The target is a SWIM-type domain-containing protein.

Target sequence: MGQSIEFDVRDPTLVECRVTFVKSGDNLSVFCTCEMGRRQQYCAHRLDILRGDTSGIVSDNVAEAASIGQWAVGTDVYSAMLEIEQCEHRAAEADRRLDEAKLRLGVAMRD

Starting binder: HSRRERMARLRELRRKLAQAIALLKKARRLLRRLEASGDTSARAENRKINLENAIDFFEWQIKRFRREIRELQ

Predicted structure:
Amino acid sequence: MGQSIEFDVRDPTLVECRVTFVKSGDNLSVFCTCEMGRRQQYCAHRLDILRGDTSGIVSDNVAEAASIGQWAVGTDVYSAMLEIEQCEHRAAEADRRLDEAKLRLGVAMRD
Amino acid sequence: HSRRERMARLRELRRKLAQAIALLKKARRLLRRLEASGDTSARAENRKINLENAIDFFEWQIKRFRREIRELQ
């Protein structure tokens, strides 16, 4: 059974874009009308919805975003998204640890 | 943090936690179904890896969200 969900999204620096998720069997296809999406390259509009961030959605169907994760689990698209999430988290933790180390150095240098 | 900011953060964490739990259950069901199918194709092996990785991610995420909620309460 083929299913499709479509969102209108707004980027503060661009006109509205349309993001479309199409589920066909075990496959998920994701399209965006923005320049990067037309080239089938990375774009934040698609990633944000895929990760459950609904802040950019301006269409009336925000609640349908919850279905996207349910559709996407197990797909290569979702696996790539999860890898990005893990990398972002590790980078943030590294930044916190670096800040802590700088603080400890500063304290040590005063003694 | 103001009380308003703390309560808004708690609501968001609880929402994310509920979503992670639902997706974990889905991933586990899909993995069980895939393993029961007996499919040994390259496509099936790739999907198994994707599902196993998703399960690990959600388990980690749930632990993290629960910890953050405890710290804000």

All structures and binding changes described here are computed predictions, and none has been confirmed by measurement.

## Mutant 1

Can you tell me if Q19R, F57Y and Q61E compromise predicted binding? They don't; they strengthen it, and this becomes the working design.

The binder's Gln19 only grazes target Gly52, whereas the longer Arg19 rests against it and hydrogen-bonds to the backbone of Leu50 and Arg51. Binder Lys26 also gains a bond to target Gln70's backbone. These bonds plausibly explain the gain, since binder Tyr57 keeps phenylalanine's contacts with target Leu82, Glu85 and Gln86, and Q61E gives up a faint one with Glu85.

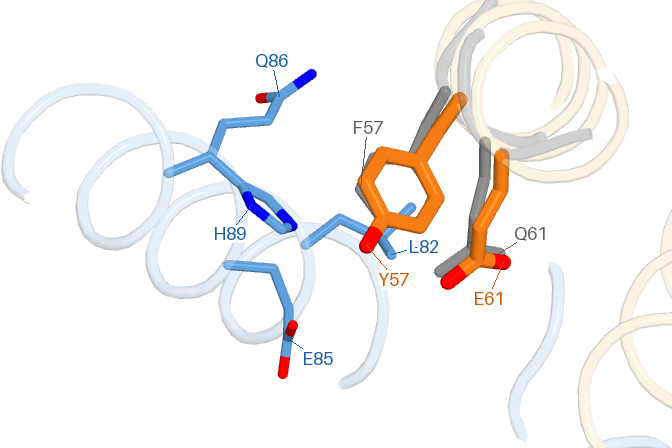
F57Y and Q61E near target Leu82, Glu85, Gln86 and His89, with old side chains gray, new ones orange and target residues blue. Throughout, dashed lines are the polar contacts of just the one model drawn; the description keeps to bonds found in a majority of the models.

## Mutant 2

Which word fits predicted binding after R19S, L23Y and F58Y: stronger or weaker? Weaker, by far.

The mutant has no reliable placement on the target, so its contacts are unknown. Serine is probably too short for binder Arg19's bonds, and tyrosine may crowd the spot where binder Leu23 meets target Gly69, Gln70 and Val73.

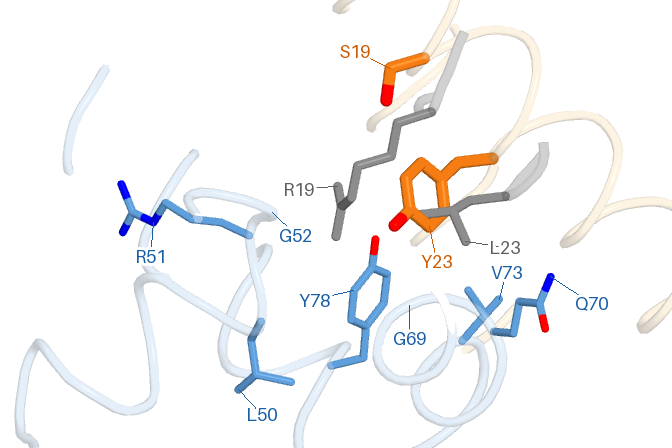
L23Y and R19S with target Leu50, Arg51, Gly69, Gln70 and Val73.

## Mutant 3

Are L23I, R47H and N50L likely to strengthen binding? No, they are predicted to weaken it greatly.

In the working design, Arg47 forms a salt bridge with target Asp26, and Asn50 hydrogen-bonds to target Asp76, Ser79 and the Gly74 backbone. Histidine is mostly uncharged and leucine's side chain cannot hydrogen-bond, which may be why no convincing complex emerges.

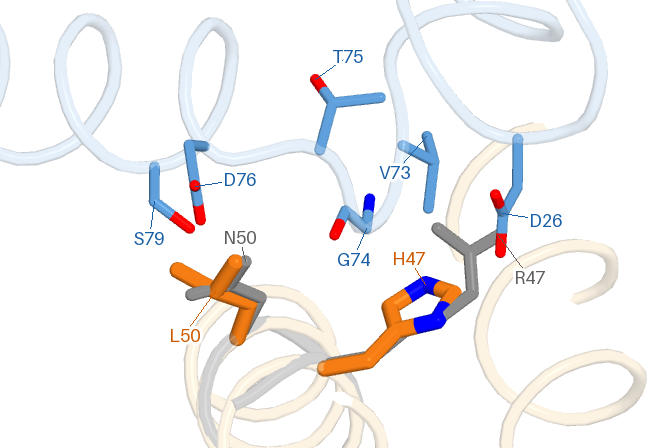
N50L and R47H, overlaid on the working design's pose, with target Asp26, Gly74, Asp76 and Ser79.

## Mutant 4

Do L23E, K26E and W60R compromise binding? Yes, predicted binding is badly compromised.

The mutations replace the binder's Leu23, its Lys26 bonded to target Gln70, and its Trp60 lying against target His89. How the mutant would sit is uncertain, but placing a charge against the target's nonpolar Val73 is probably costly.

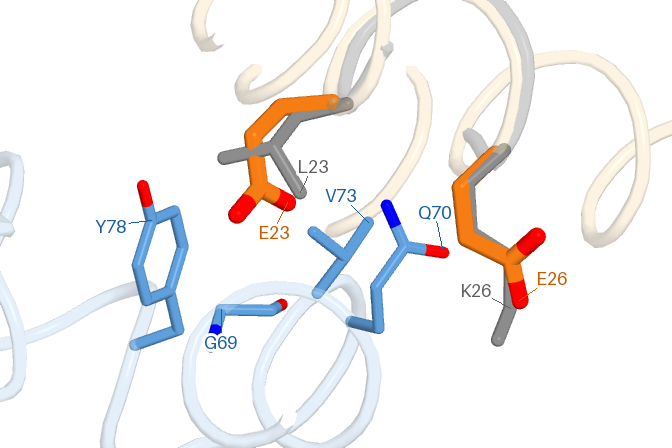
L23E and K26E, overlaid on the working design's pose, with target Gly69, Gln70 and Val73.

## Mutant 5

Stronger or weaker: which describes K26V, E35I and Y57F? Neither; predicted binding is about equal, and the working design stays.

On the binder, Val26 loses the bond to target Gln70, position 35 remains off the interface, and Phe57 touches the same residues as tyrosine. Neither the lysine's bond nor the tyrosine's hydroxyl appears essential.

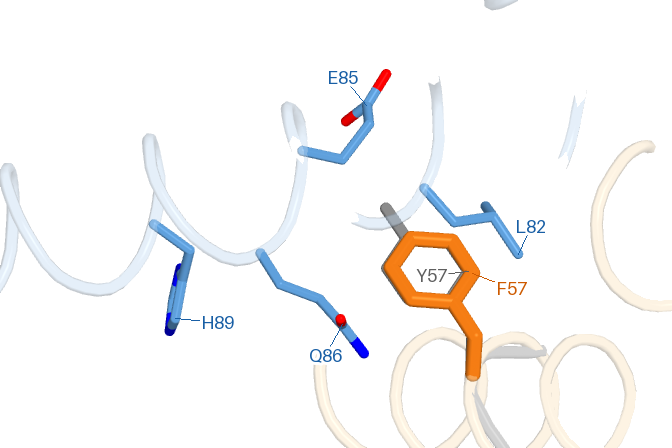
Y57F with target Leu82, Glu85, Gln86 and His89.

## Mutant 6

Are L23K, K26P and R43H likely to improve binding? No, it is expected to be far weaker.

Binder positions 23 and 26 lose their hold on the target, and His43 lacks arginine's hydrogen bond to target Asn27. The binder shifts, with its Arg19 and Arg47 losing bonds to the target backbone. A charge at a hydrophobic site and a proline within the first helix could both contribute.

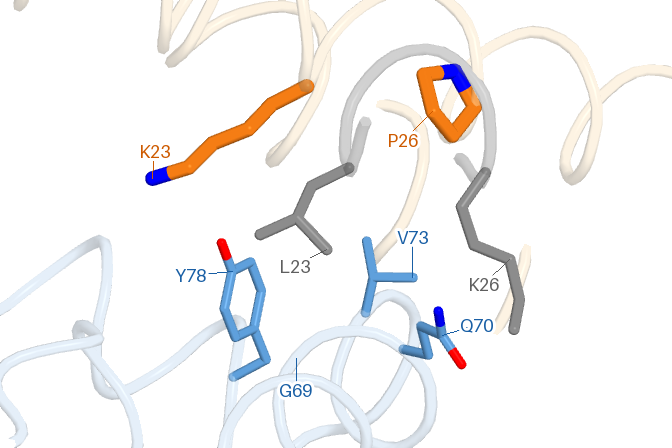
L23K and K26P with target Gly69, Gln70 and Val73.

## Mutant 7

Can you tell whether L23H, A54I and Y57S compromise binding? They do, severely, in the prediction.

No trustworthy bound arrangement is found. Serine probably cannot cover target Leu82, Glu85 and Gln86 as binder Tyr57 does. The binder also trades Leu23 for a polar ring and adds bulk where its Ala54 skims target Leu82.

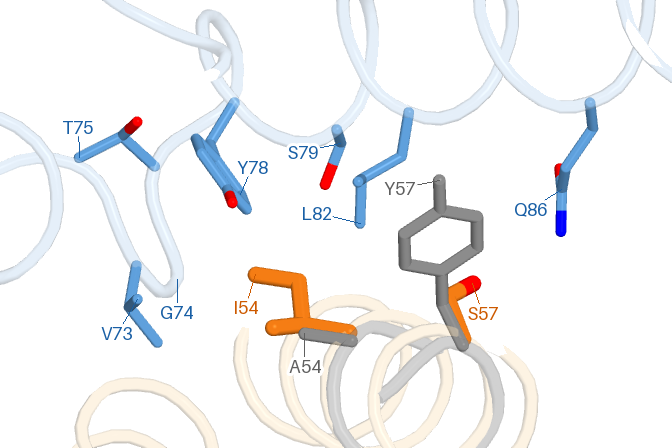
Y57S and A54I, overlaid on the working design's pose, with target Tyr78, Leu82 and Gln86.

## Mutant 8

Which would you pick for R3E, E52R and F58H: stronger or weaker? Stronger, by prediction, and all three are carried forward.

Binder Phe58 lies against target Val73 and Tyr78; His58 keeps a ring there and hydrogen-bonds to Tyr78. This polar pairing may explain the gain, though binder positions 3 and 52, without lasting target contacts, could act indirectly through their reversed charges.

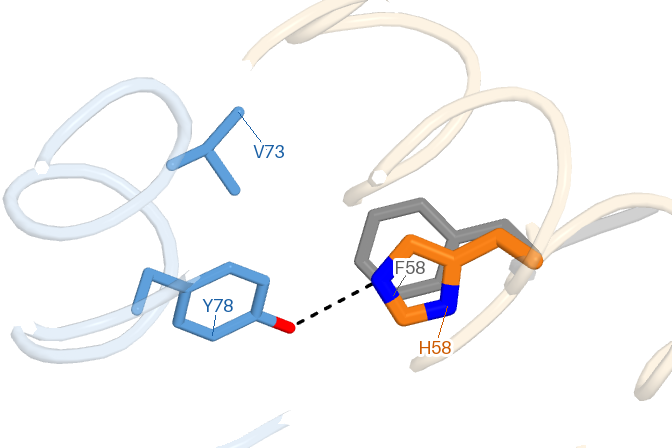
F58H with target Val73 and Tyr78.

## Mutant 9

Are A27I, L30Y and N50H likely to strengthen binding? No, modelled binding falls sharply.

Binder Ile27 and Tyr30 make fuller contact with target Val73. However, binder His50 keeps only asparagine's bond to target Ser79, losing those to Gly74 and Asp76, and binder Arg15 and Arg19 lose bonds to the target backbone. Extra packing apparently cannot replace well-aligned hydrogen bonds.

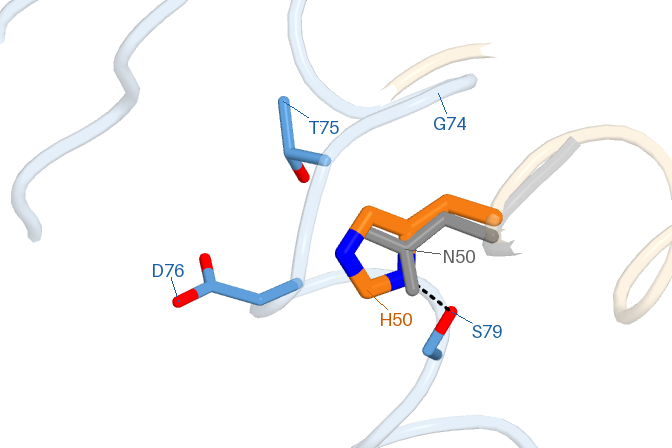
N50H with target Gly74, Thr75, Asp76 and Ser79.

## Mutant 10

Would you say L23P, R43L and R47Q compromise binding? Yes, it is predicted to weaken.

Binder Gln47 cannot keep the salt bridge to target Asp26, and Leu43 drops a marginal contact with target Asn27. Binder Pro23 only brushes the surface that leucine covered, and may distort its own helix.

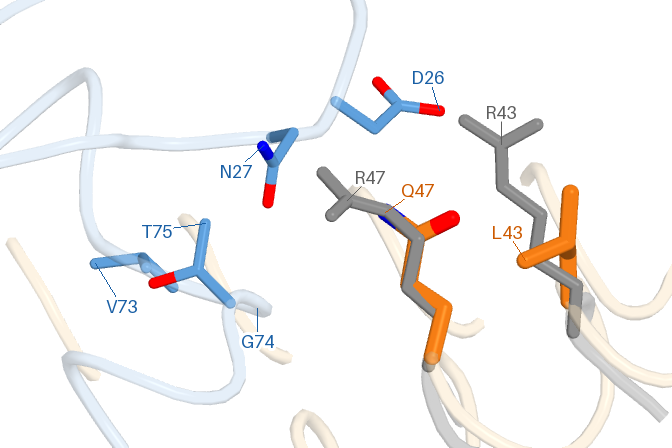
R47Q and R43L with target Asp26, Asn27 and Gly74.

## Mutant 11

Is stronger or weaker the word for R19M, K26E and L30Y? Much weaker, as computed.

Binder Met19 still meets target Gly52 but cannot make arginine's hydrogen bonds, and binder Leu23 loses contact with target Gln70 and Val73. A new bond from binder Tyr30 to target Asp26 seems too little to compensate.

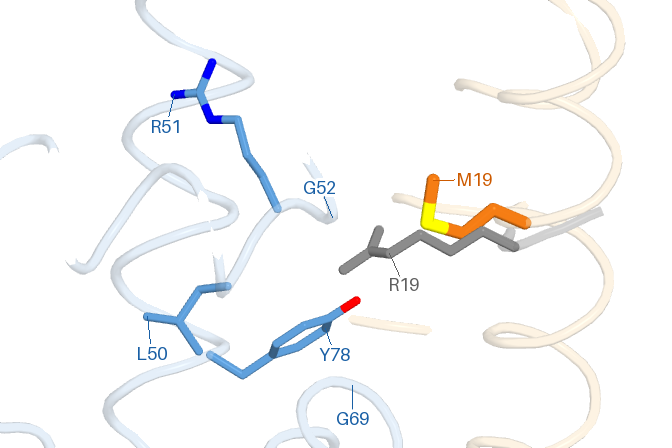
R19M with target Leu50, Arg51 and Gly52.

## Mutant 12

Are R19L, L23I and L51F likely to tighten binding? No, the predicted effect is neutral, and they are not kept.

Binder Leu19 gives up arginine's bonds and touches target Ala66. Binder Ile23 keeps leucine's contacts and adds target Tyr78, while binder Phe51 stays on target Val73 and Gly74. Added packing, with a new salt bridge from binder Arg43 to target Asp26, may offset the lost bonds.

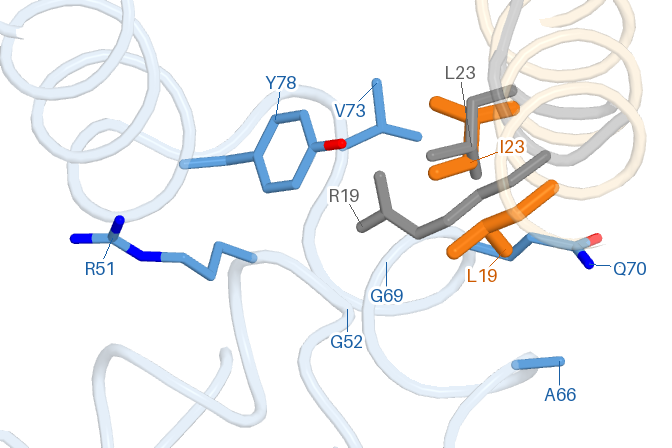
L23I and R19L with target Ala66, Gly69, Gln70, Val73 and Tyr78.

## Mutant 13

Can you tell me if K26V, L30E and F65L compromise predicted binding? They don't; they strengthen it, and join the working design.

Binder position 26 moves from target Gln70 to Val73, a hydrophobic match for valine, and binder Ala54 settles against target Tyr78. Yet binder Glu30 sits near the like-charged target Asp26, binder Leu65 makes no stable contact, and K26V also appeared in the neutral mutant 5. The contacts explain this gain only partly.

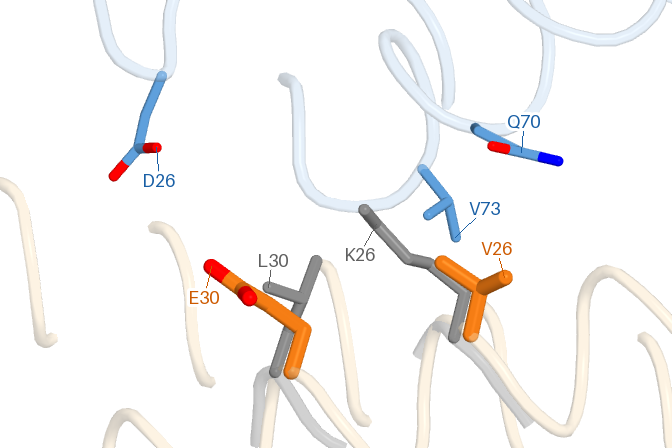
K26V and L30E with target Asp26, Gln70 and Val73.

## Mutant 14

Which word suits E30S, R47W and L51F: stronger or weaker? Weaker, by a large predicted margin.

Binder Ser30 removes the like charge near target Asp26, but binder Trp47 merely leans on that aspartate, without arginine's salt bridge or backbone bond. Since L51F preserves its contacts and was tolerated in mutant 12, losing the arginine is the likeliest cause.

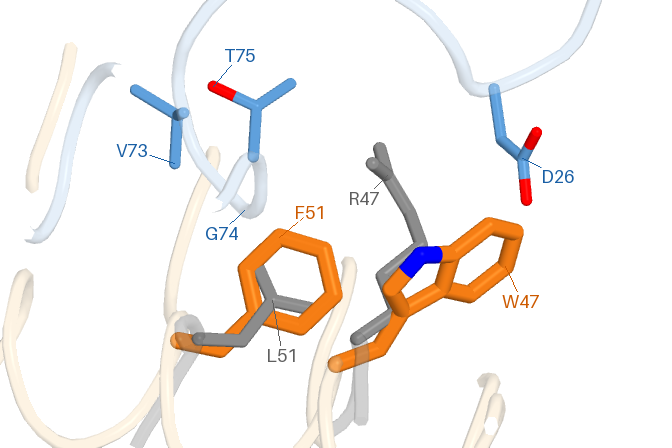
R47W and L51F with target Asp26, Val73 and Gly74.

## Mutant 15

Are L51N, Y57V and W60T likely to strengthen binding? No, they are expected to weaken it.

The binder's polar Asn51 scarcely reaches target Val73 and Gly74. Its Val57 keeps target Leu82 but loses Glu85 and Gln86, and its Thr60 lets go of target His89. The second helix probably covers too little surface.

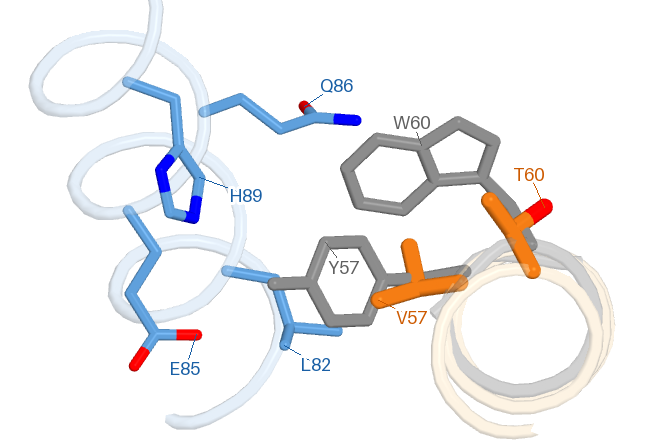
Y57V and W60T with target Leu82, Glu85, Gln86 and His89.

## Mutant 16

Do L23A, E30H and R47A compromise binding? Yes, the predicted loss is large.

Binder Ala23 falls short of target Gly69 and Gln70, and binder Ala47 loses every interaction with target Asp26. Replacing binder Glu30 with a lightly touching histidine removes a possible repulsion, but apparently cannot make up for these losses.

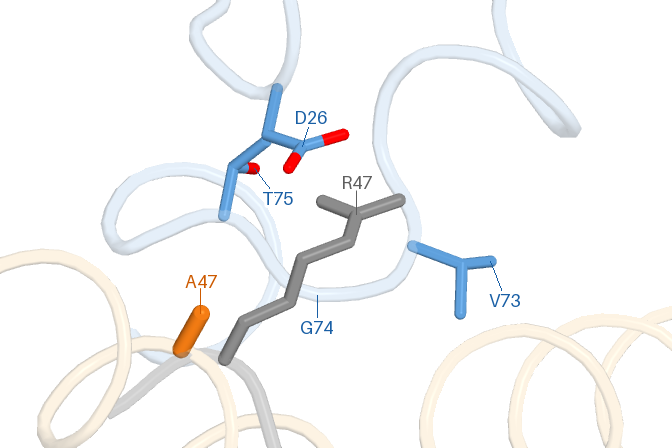
R47A with target Asp26, Val73, Gly74 and Thr75.

## What the predictions favor

The best design is mutant 13, predicted to bind far more strongly than the start. It carries R3E, Q19R, K26V, L30E, E52R, F57Y, F58H, Q61E and F65L.

Final binder: HSERERMARLRELRRKLARAIALLKVARRELRRLEASGDTSARAENRKINLRNAIDYHEWEIKRLRREIRELQ

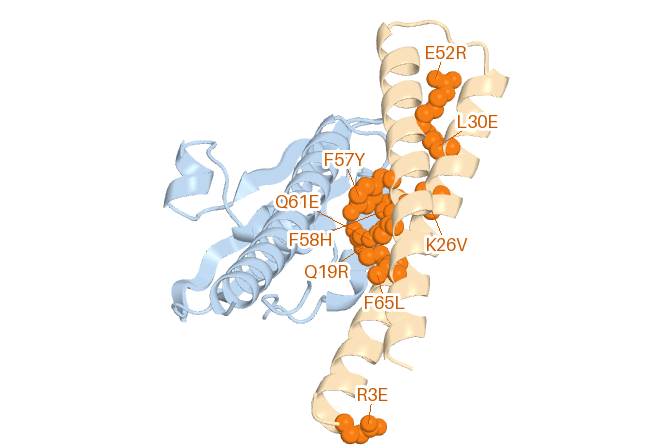
The final complex, with the target pale blue, the binder pale orange and side chains that differ from the start as orange spheres.

Because the mutations came in groups, preferences at single positions are inferences. On the binder's first helix, the predictions favor Arg19 bonding to the backbone of target Leu50 and Arg51, although leucine can serve when other contacts grow. They also favor a medium-sized aliphatic residue at position 23 against target Gly69 and Gln70, and accept Val26 against target Val73.

On the second helix, they favor Arg47 paired with target Asp26, and Asn50 bonded to target Gly74, Asp76 and Ser79. Binder position 51 suits a hydrophobic side chain, positions 57 and 60 suit aromatic rings along the target helix from Leu82 to His89, and position 58 suits a histidine bonded to target Tyr78.

The changes to avoid are charged, aromatic or tiny residues at binder position 23, glutamate at 26, proline within the first helix, small side chains at 57 and 60, and replacement of Arg47 or Asn50.